The target is a helix-turn-helix transcriptional regulator from Nocardia, or possibly one domain of it.

Target sequence: MDIMETSAADPGDNRDDDKDDAERRMDEAAHRLDLCLGEAIRILRVTRRWSQDELAARVRLSKKTIGRIEKGQTSMSTPQMFRIATALGVEVGDLVQRATDLQAEGFGG

Starting nanobody, numbered sequentially along the chain: QLQLVESGGGLVQAGGSMRLSCAASRNSFIPLMGWHRQAPGKQRELVAKIFARTITYADSVKGRFTISRDNTKNTVYLQMNSLKVEDTAVYYCAAWESSSRELYWGQGTQVTVSS

Backbone model:
């Protein structure tokens, strides 16, 4: 007679699930903001008819870094955000407001 | 491809008013809509745009032109008041479509302001 036991290991304990969920939600929100910031930067750059190389030169970053920023694949430092906003003719607060407006309208979700 | 159709151009006397409209062919997510213009022999210049909820005007049109948008139809409007001969240009609608991540242009509509 074959008796099969499948109970063995319980996956994980749930003791910190609420804390881990809160951190995960925060990380997802931060990533989504990076997506929205990147979209806002790309929109502003393209409407100026600038290439990624041209923006990169103006802000002393590589084209590769500009590309990653515009795709939300990396987070900008505060100095990078300031230089990019200034090159694009907007204040940092305006750039962030456009990103949060994009987020509120569903981009990145 | 997203299509932008301008309407409302034509001939108007100086001091008069005119309203342009531009409709996008799809009801996709379009965070930027606006108007540019190009006078003969000049470069195309921004007139007004709505980027998300932020409105921007060129200095030359502030106080005279008003941009507005109906998001339910992806349609942007330009109300032009107190028109001057210097406002004579081809007016182009522009829109950013997020799904394609591209900026699209309309074919343009002529606005002619006679003295």

All structures and binding changes described here are computed predictions, not measurements.

The first variant, Phe51→Tyr in the binder's CDR2, is predicted to be very harmful. Phe51 lies against the target's Ala40, Ile43, Leu44, Arg98 and Leu102, whereas the tyrosine version cannot be placed reliably on the target. The added hydroxyl may find too little room in this largely nonpolar patch.

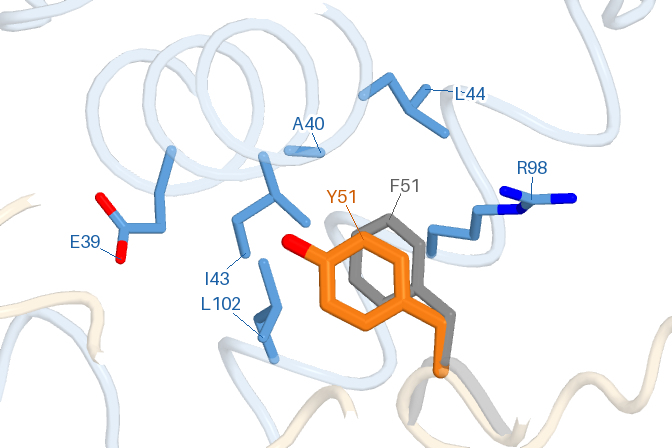
Phe51→Tyr overlaid on the earlier pose, with the old side chain gray, the new one orange, and target residues including Ile43, Leu44 and Leu102 blue. Throughout, dashed lines are the polar contacts of just the one model drawn; a bond that most other predictions lack is treated as absent in the text.

With Leu32→Ile + Phe51→Met + Thr56→Tyr, predicted affinity falls steeply. In the starting design, Leu32 of CDR1 rests on target Ile43, while Thr56 of CDR2 has no lasting partner. No convincing complex forms, so the effect of reshaping two hydrophobic contacts cannot be separated from that of adding a ring.

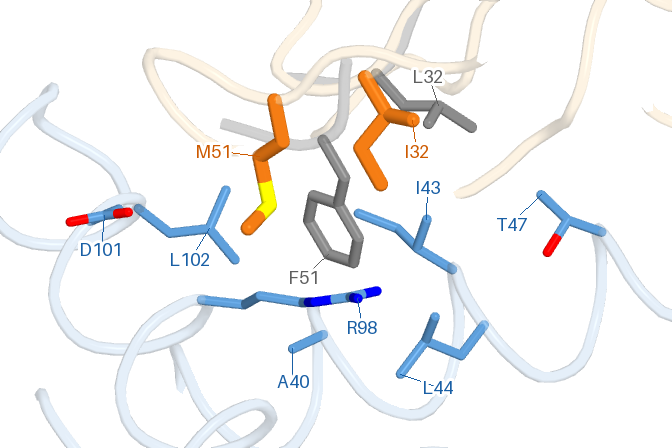
Phe51→Met and Leu32→Ile overlaid near target Ile43, Leu44 and Leu102.

Phe29→Gln + Leu32→Ile + Ala52→Ile is strongly disfavored by the calculation. Phe29 in CDR1 originally covers target Leu102, Glu105 and Phe107, and Ala52 in CDR2 sits against target Asp101. Lost aromatic packing or crowding beside the aspartate could contribute, but the new arrangement is uncertain.

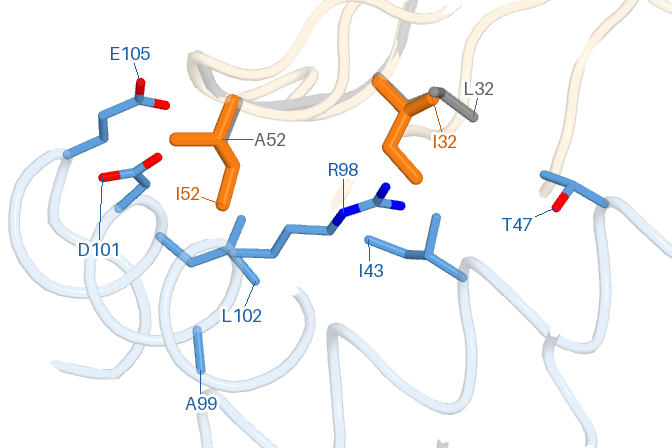
Ala52→Ile and Leu32→Ile overlaid near target Asp101 and Ile43.

Pro31→Phe + Ser98→Tyr + Arg101→Leu is predicted to be highly deleterious. Pro31 in CDR1 touches target Ile43 and Leu102. In CDR3, Ser98 hydrogen-bonds to target Glu39, while Arg101 forms a salt bridge with that glutamate and a hydrogen bond to the backbone of target Glu70. Leucine can supply neither of the arginine's bonds, one possible reason the variant finds no dependable placement.

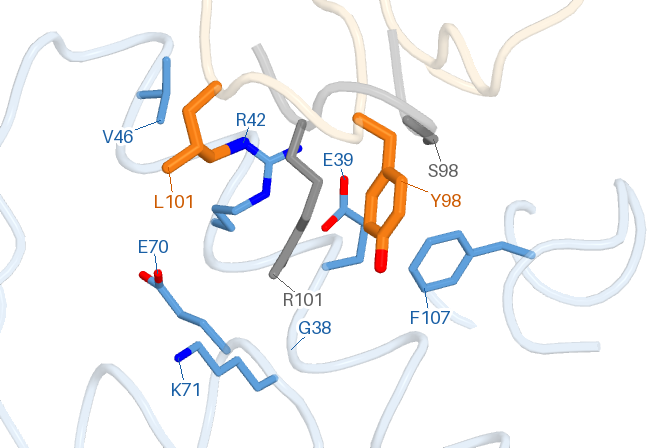
Arg101→Leu and Ser98→Tyr with target Glu39, Glu70 and Phe107.

For Pro31→Leu + Leu32→Val + Trp96→Met, predicted affinity decreases sharply. All three original residues meet target Ile43, and Trp96 in CDR3 also lies along target Glu39, Arg42 and Val46, hydrogen-bonding to the glutamate. The new complex is unresolved, but methionine offers neither a flat ring nor a comparable hydrogen-bond donor.

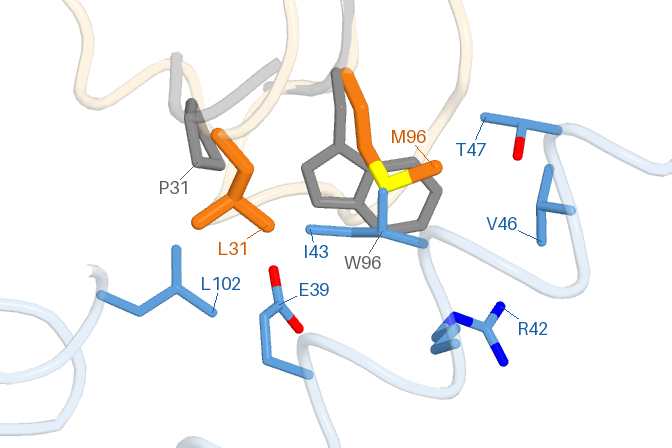
Trp96→Met and Pro31→Leu overlaid near target Glu39, Ile43 and Leu102.

The calculation heavily disfavors Phe29→Met + Arg101→Trp. A flexible chain replaces the ring beside target Phe107, and the positive charge paired with target Glu39 disappears. Either loss might explain the lack of a well-defined complex.

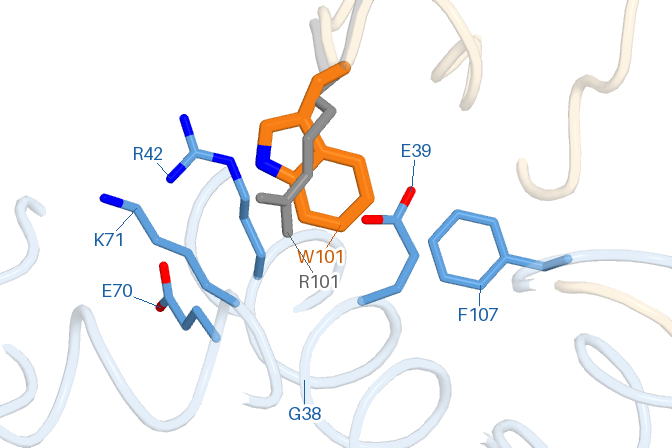
Arg101→Trp overlaid near target Glu39, Arg42 and Glu70.

Phe51→Leu alone is predicted to be harmful, though less so than tyrosine. Leucine keeps the nonpolar character of the ring facing target Ile43, Leu44 and Leu102, yet gives no reliable binding geometry. Hydrophobicity by itself appears insufficient here.

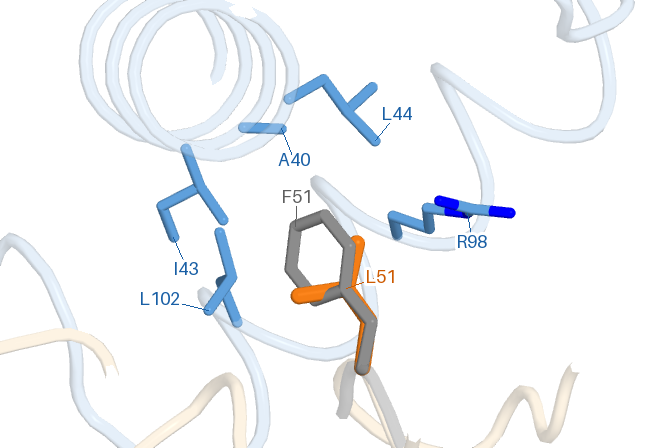
Phe51→Leu overlaid near target Ile43, Leu44 and Leu102.

Lys49→Leu + Ser98→Arg + Leu103→Phe makes predicted affinity fall far below that of the start, which remains the best design so far. Removing CDR2's Lys49 might ease repulsion from target Arg98. However, the variant also enlarges the serine bonded to target Glu39 and the CDR3 leucine resting on target Val46. With no trustworthy structure, crowding is only a possible cause.

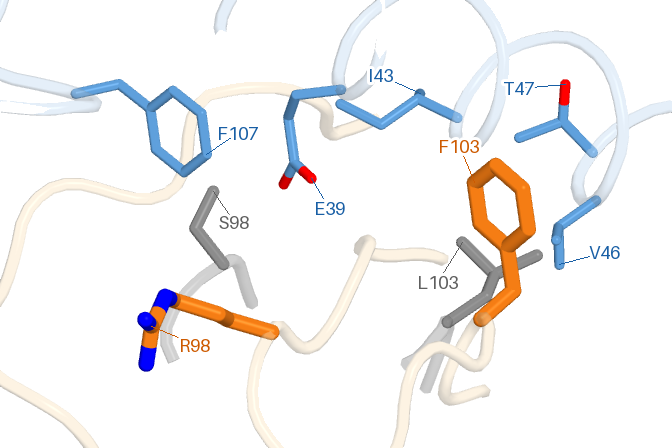
Ser98→Arg and Leu103→Phe overlaid near target Glu39, Val46 and Phe107.

Pro31→Ala + Trp96→Tyr is predicted to be beneficial, and both edits are carried forward. Tyr96 preserves the tryptophan's packing and its hydrogen bond to target Glu39, and adds one to target Arg42, since a hydroxyl can both donate and accept. Ala31 only grazes target Ile43 and Leu102, where proline made fuller contact. The contacts suggest that the gain comes from tyrosine, although neither edit is tested alone.

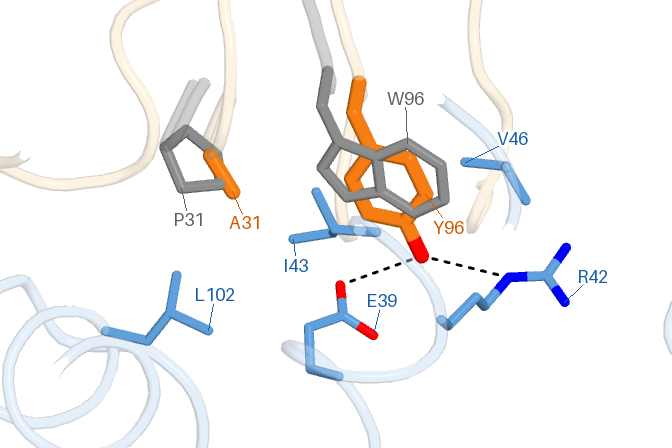
Trp96→Tyr and Pro31→Ala with target Glu39, Arg42, Ile43 and Leu102.

Against this new best design so far, Phe51→Val + Tyr96→Val + Leu103→Ser is predicted to be severely deleterious. All three side chains shrink, and the binder has no settled position. They probably cover too little of the target helix running from Glu39 to Val46, and valine cannot replace the tyrosine's hydrogen bonds.

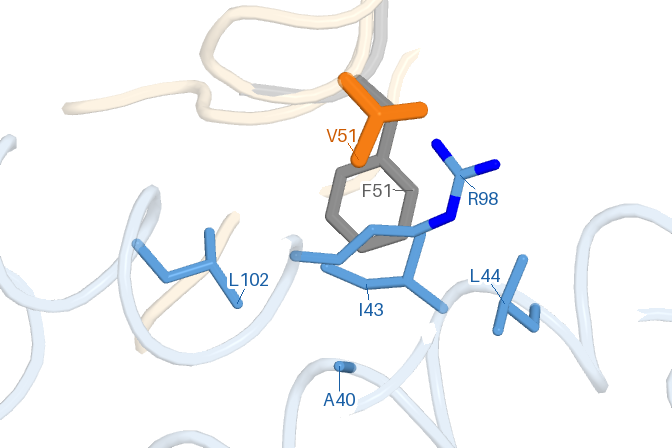
Phe51→Val overlaid near target Ala40, Ile43 and Leu44.

With Phe29→Tyr + Thr56→Asp, predicted affinity rises, and the pair is kept. Asp56 forms a salt bridge with target Arg98, where threonine had no steady contact. Tyr29 retains packing only on target Glu105, and the binder's Ser98 loses its bond to target Glu39. The new charge pair plausibly outweighs these losses.

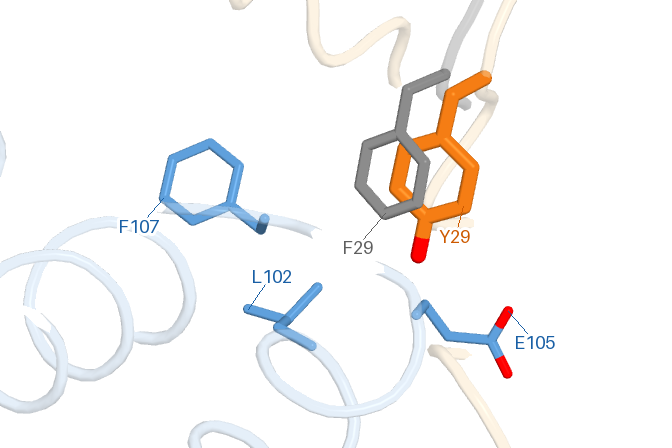
Phe29→Tyr with target Leu102, Glu105 and Phe107.

Tyr29→Arg + Leu32→Arg is predicted to be very harmful. Arg29 merely brushes target Glu105, Gly106 and Phe107, giving up the ring's packing. Arg32 still meets target Ile43 and gains a hydrogen bond to target Thr47, but this may not repay the cost of stripping water from a charge beside a nonpolar surface.

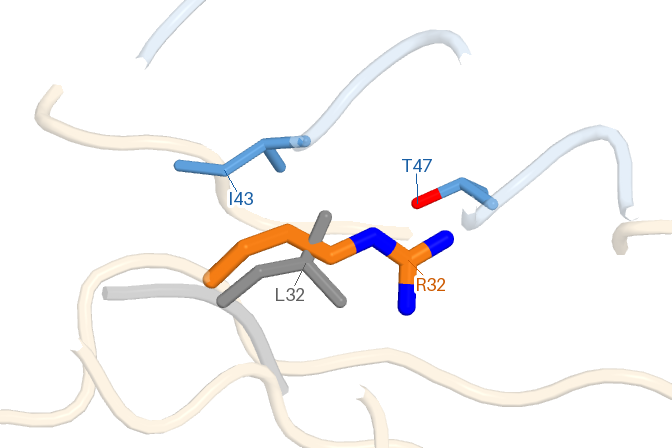
Leu32→Arg with target Ile43 and Thr47.

Ala31→Pro + Phe51→Gln + Asp56→Glu is favored by the calculation and becomes the best design so far. Proline restores packing on target Ile43 and Leu102. Gln51 trades broad nonpolar contact for hydrogen bonds to the backbone and side chain of target Arg98, while Glu56 scarcely touches that arginine. Elsewhere, binder Arg53 meets target Gln97, and binder Ser98 regains its bond to target Glu39. Glutamine's amide may compensate for the missing ring as leucine could not, but its contribution is not isolated.

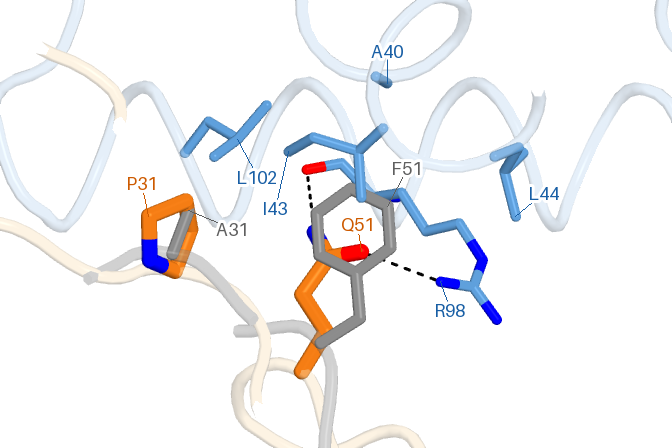
Phe51→Gln and Ala31→Pro with target Ile43, Arg98 and Leu102.

Lys49→Leu + Tyr96→Asn brings a large decrease in predicted affinity. By this stage Tyr96 hydrogen-bonds only to target Glu39, but still lies across target Arg42, Ile43 and Val46. Asparagine is probably too short to do both jobs. The complex is uncertain, however, and the lysine may matter despite its closeness to target Arg98.

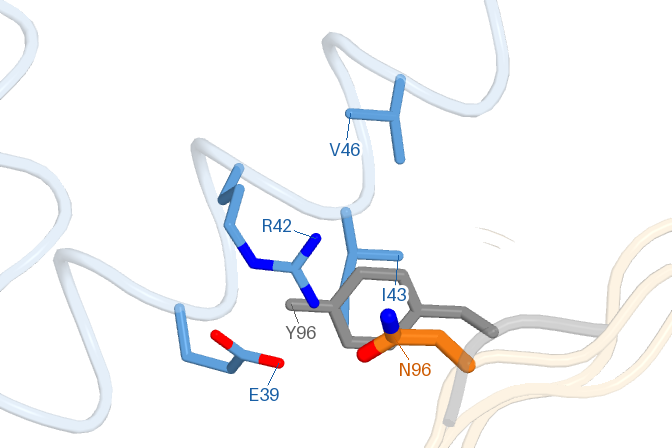
Tyr96→Asn with target Glu39, Arg42, Ile43 and Val46.

The single edit Glu56→Asp is predicted to be helpful and is retained. A glancing contact with target Arg98 becomes a salt bridge again. Both side chains carry the same charge, so the gain likely reflects geometry: aspartate, shorter by one methylene, seems to position its carboxylate better.

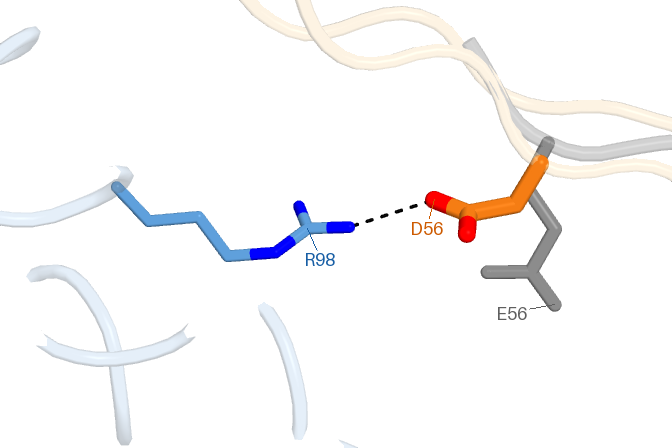
Glu56→Asp with target Arg98.

Asp56→Leu + Tyr96→His is strongly disfavored by the calculation. Leucine cannot form the salt bridge to target Arg98, and histidine's smaller ring may fail to span target Glu39 to Val46 as tyrosine does. No credible complex emerges to show which matters more.

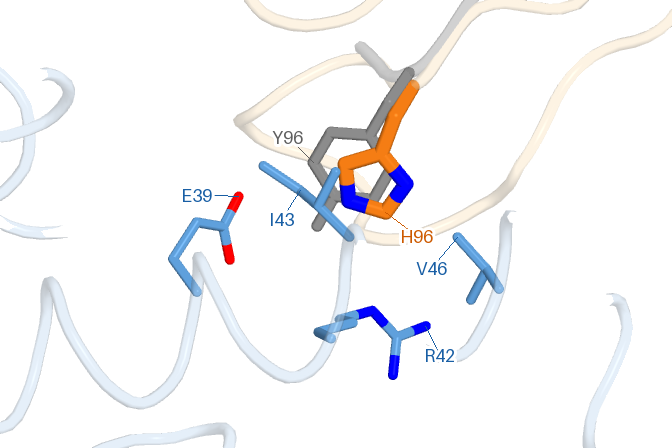
Tyr96→His overlaid near target Glu39, Arg42, Ile43 and Val46.

The best design overall carries Phe29→Tyr + Phe51→Gln + Thr56→Asp + Trp96→Tyr. Its interface is modelled with confidence, and its predicted affinity is far above that of the start.

Final sequence: QLQLVESGGGLVQAGGSMRLSCAASRNSYIPLMGWHRQAPGKQRELVAKIQARTIDYADSVKGRFTISRDNTKNTVYLQMNSLKVEDTAVYYCAAYESSSRELYWGQGTQVTVSS

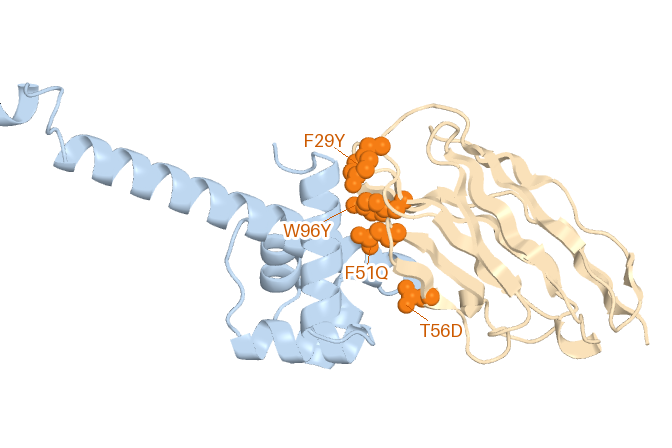
The final complex, with the target pale blue, the binder pale orange, and side chains that differ from the start as orange spheres.

The predictions favor a binder that covers the target's nonpolar Ile43, Val46 and Leu102 while giving its Glu39 and Arg98 well-placed polar partners. Around target Glu39, this means an aromatic hydrogen-bond donor at binder position 96, preferably tyrosine, supported by the small Ser98 and the positive Arg101. Around target Arg98, it means an amide at binder position 51 and a short acid at 56, where aspartate over glutamate is the only gain isolated by a single edit. Nearby, binder Arg53 pairs with target Asp101 in the final model.

The binder's Pro31, Leu32 and Leu103 provide compact nonpolar cover. Its Tyr29 adds a ring that, in the final model, rests on target Leu102, Glu105 and Phe107 and hydrogen-bonds to the glutamate. The predictions disfavor tyrosine or leucine at binder position 51. On the weaker evidence of combined edits, they also argue against small or nonaromatic residues at 96, arginine at 29 and 32, bulky residues at 98, and loss of the charge at 56 or 101.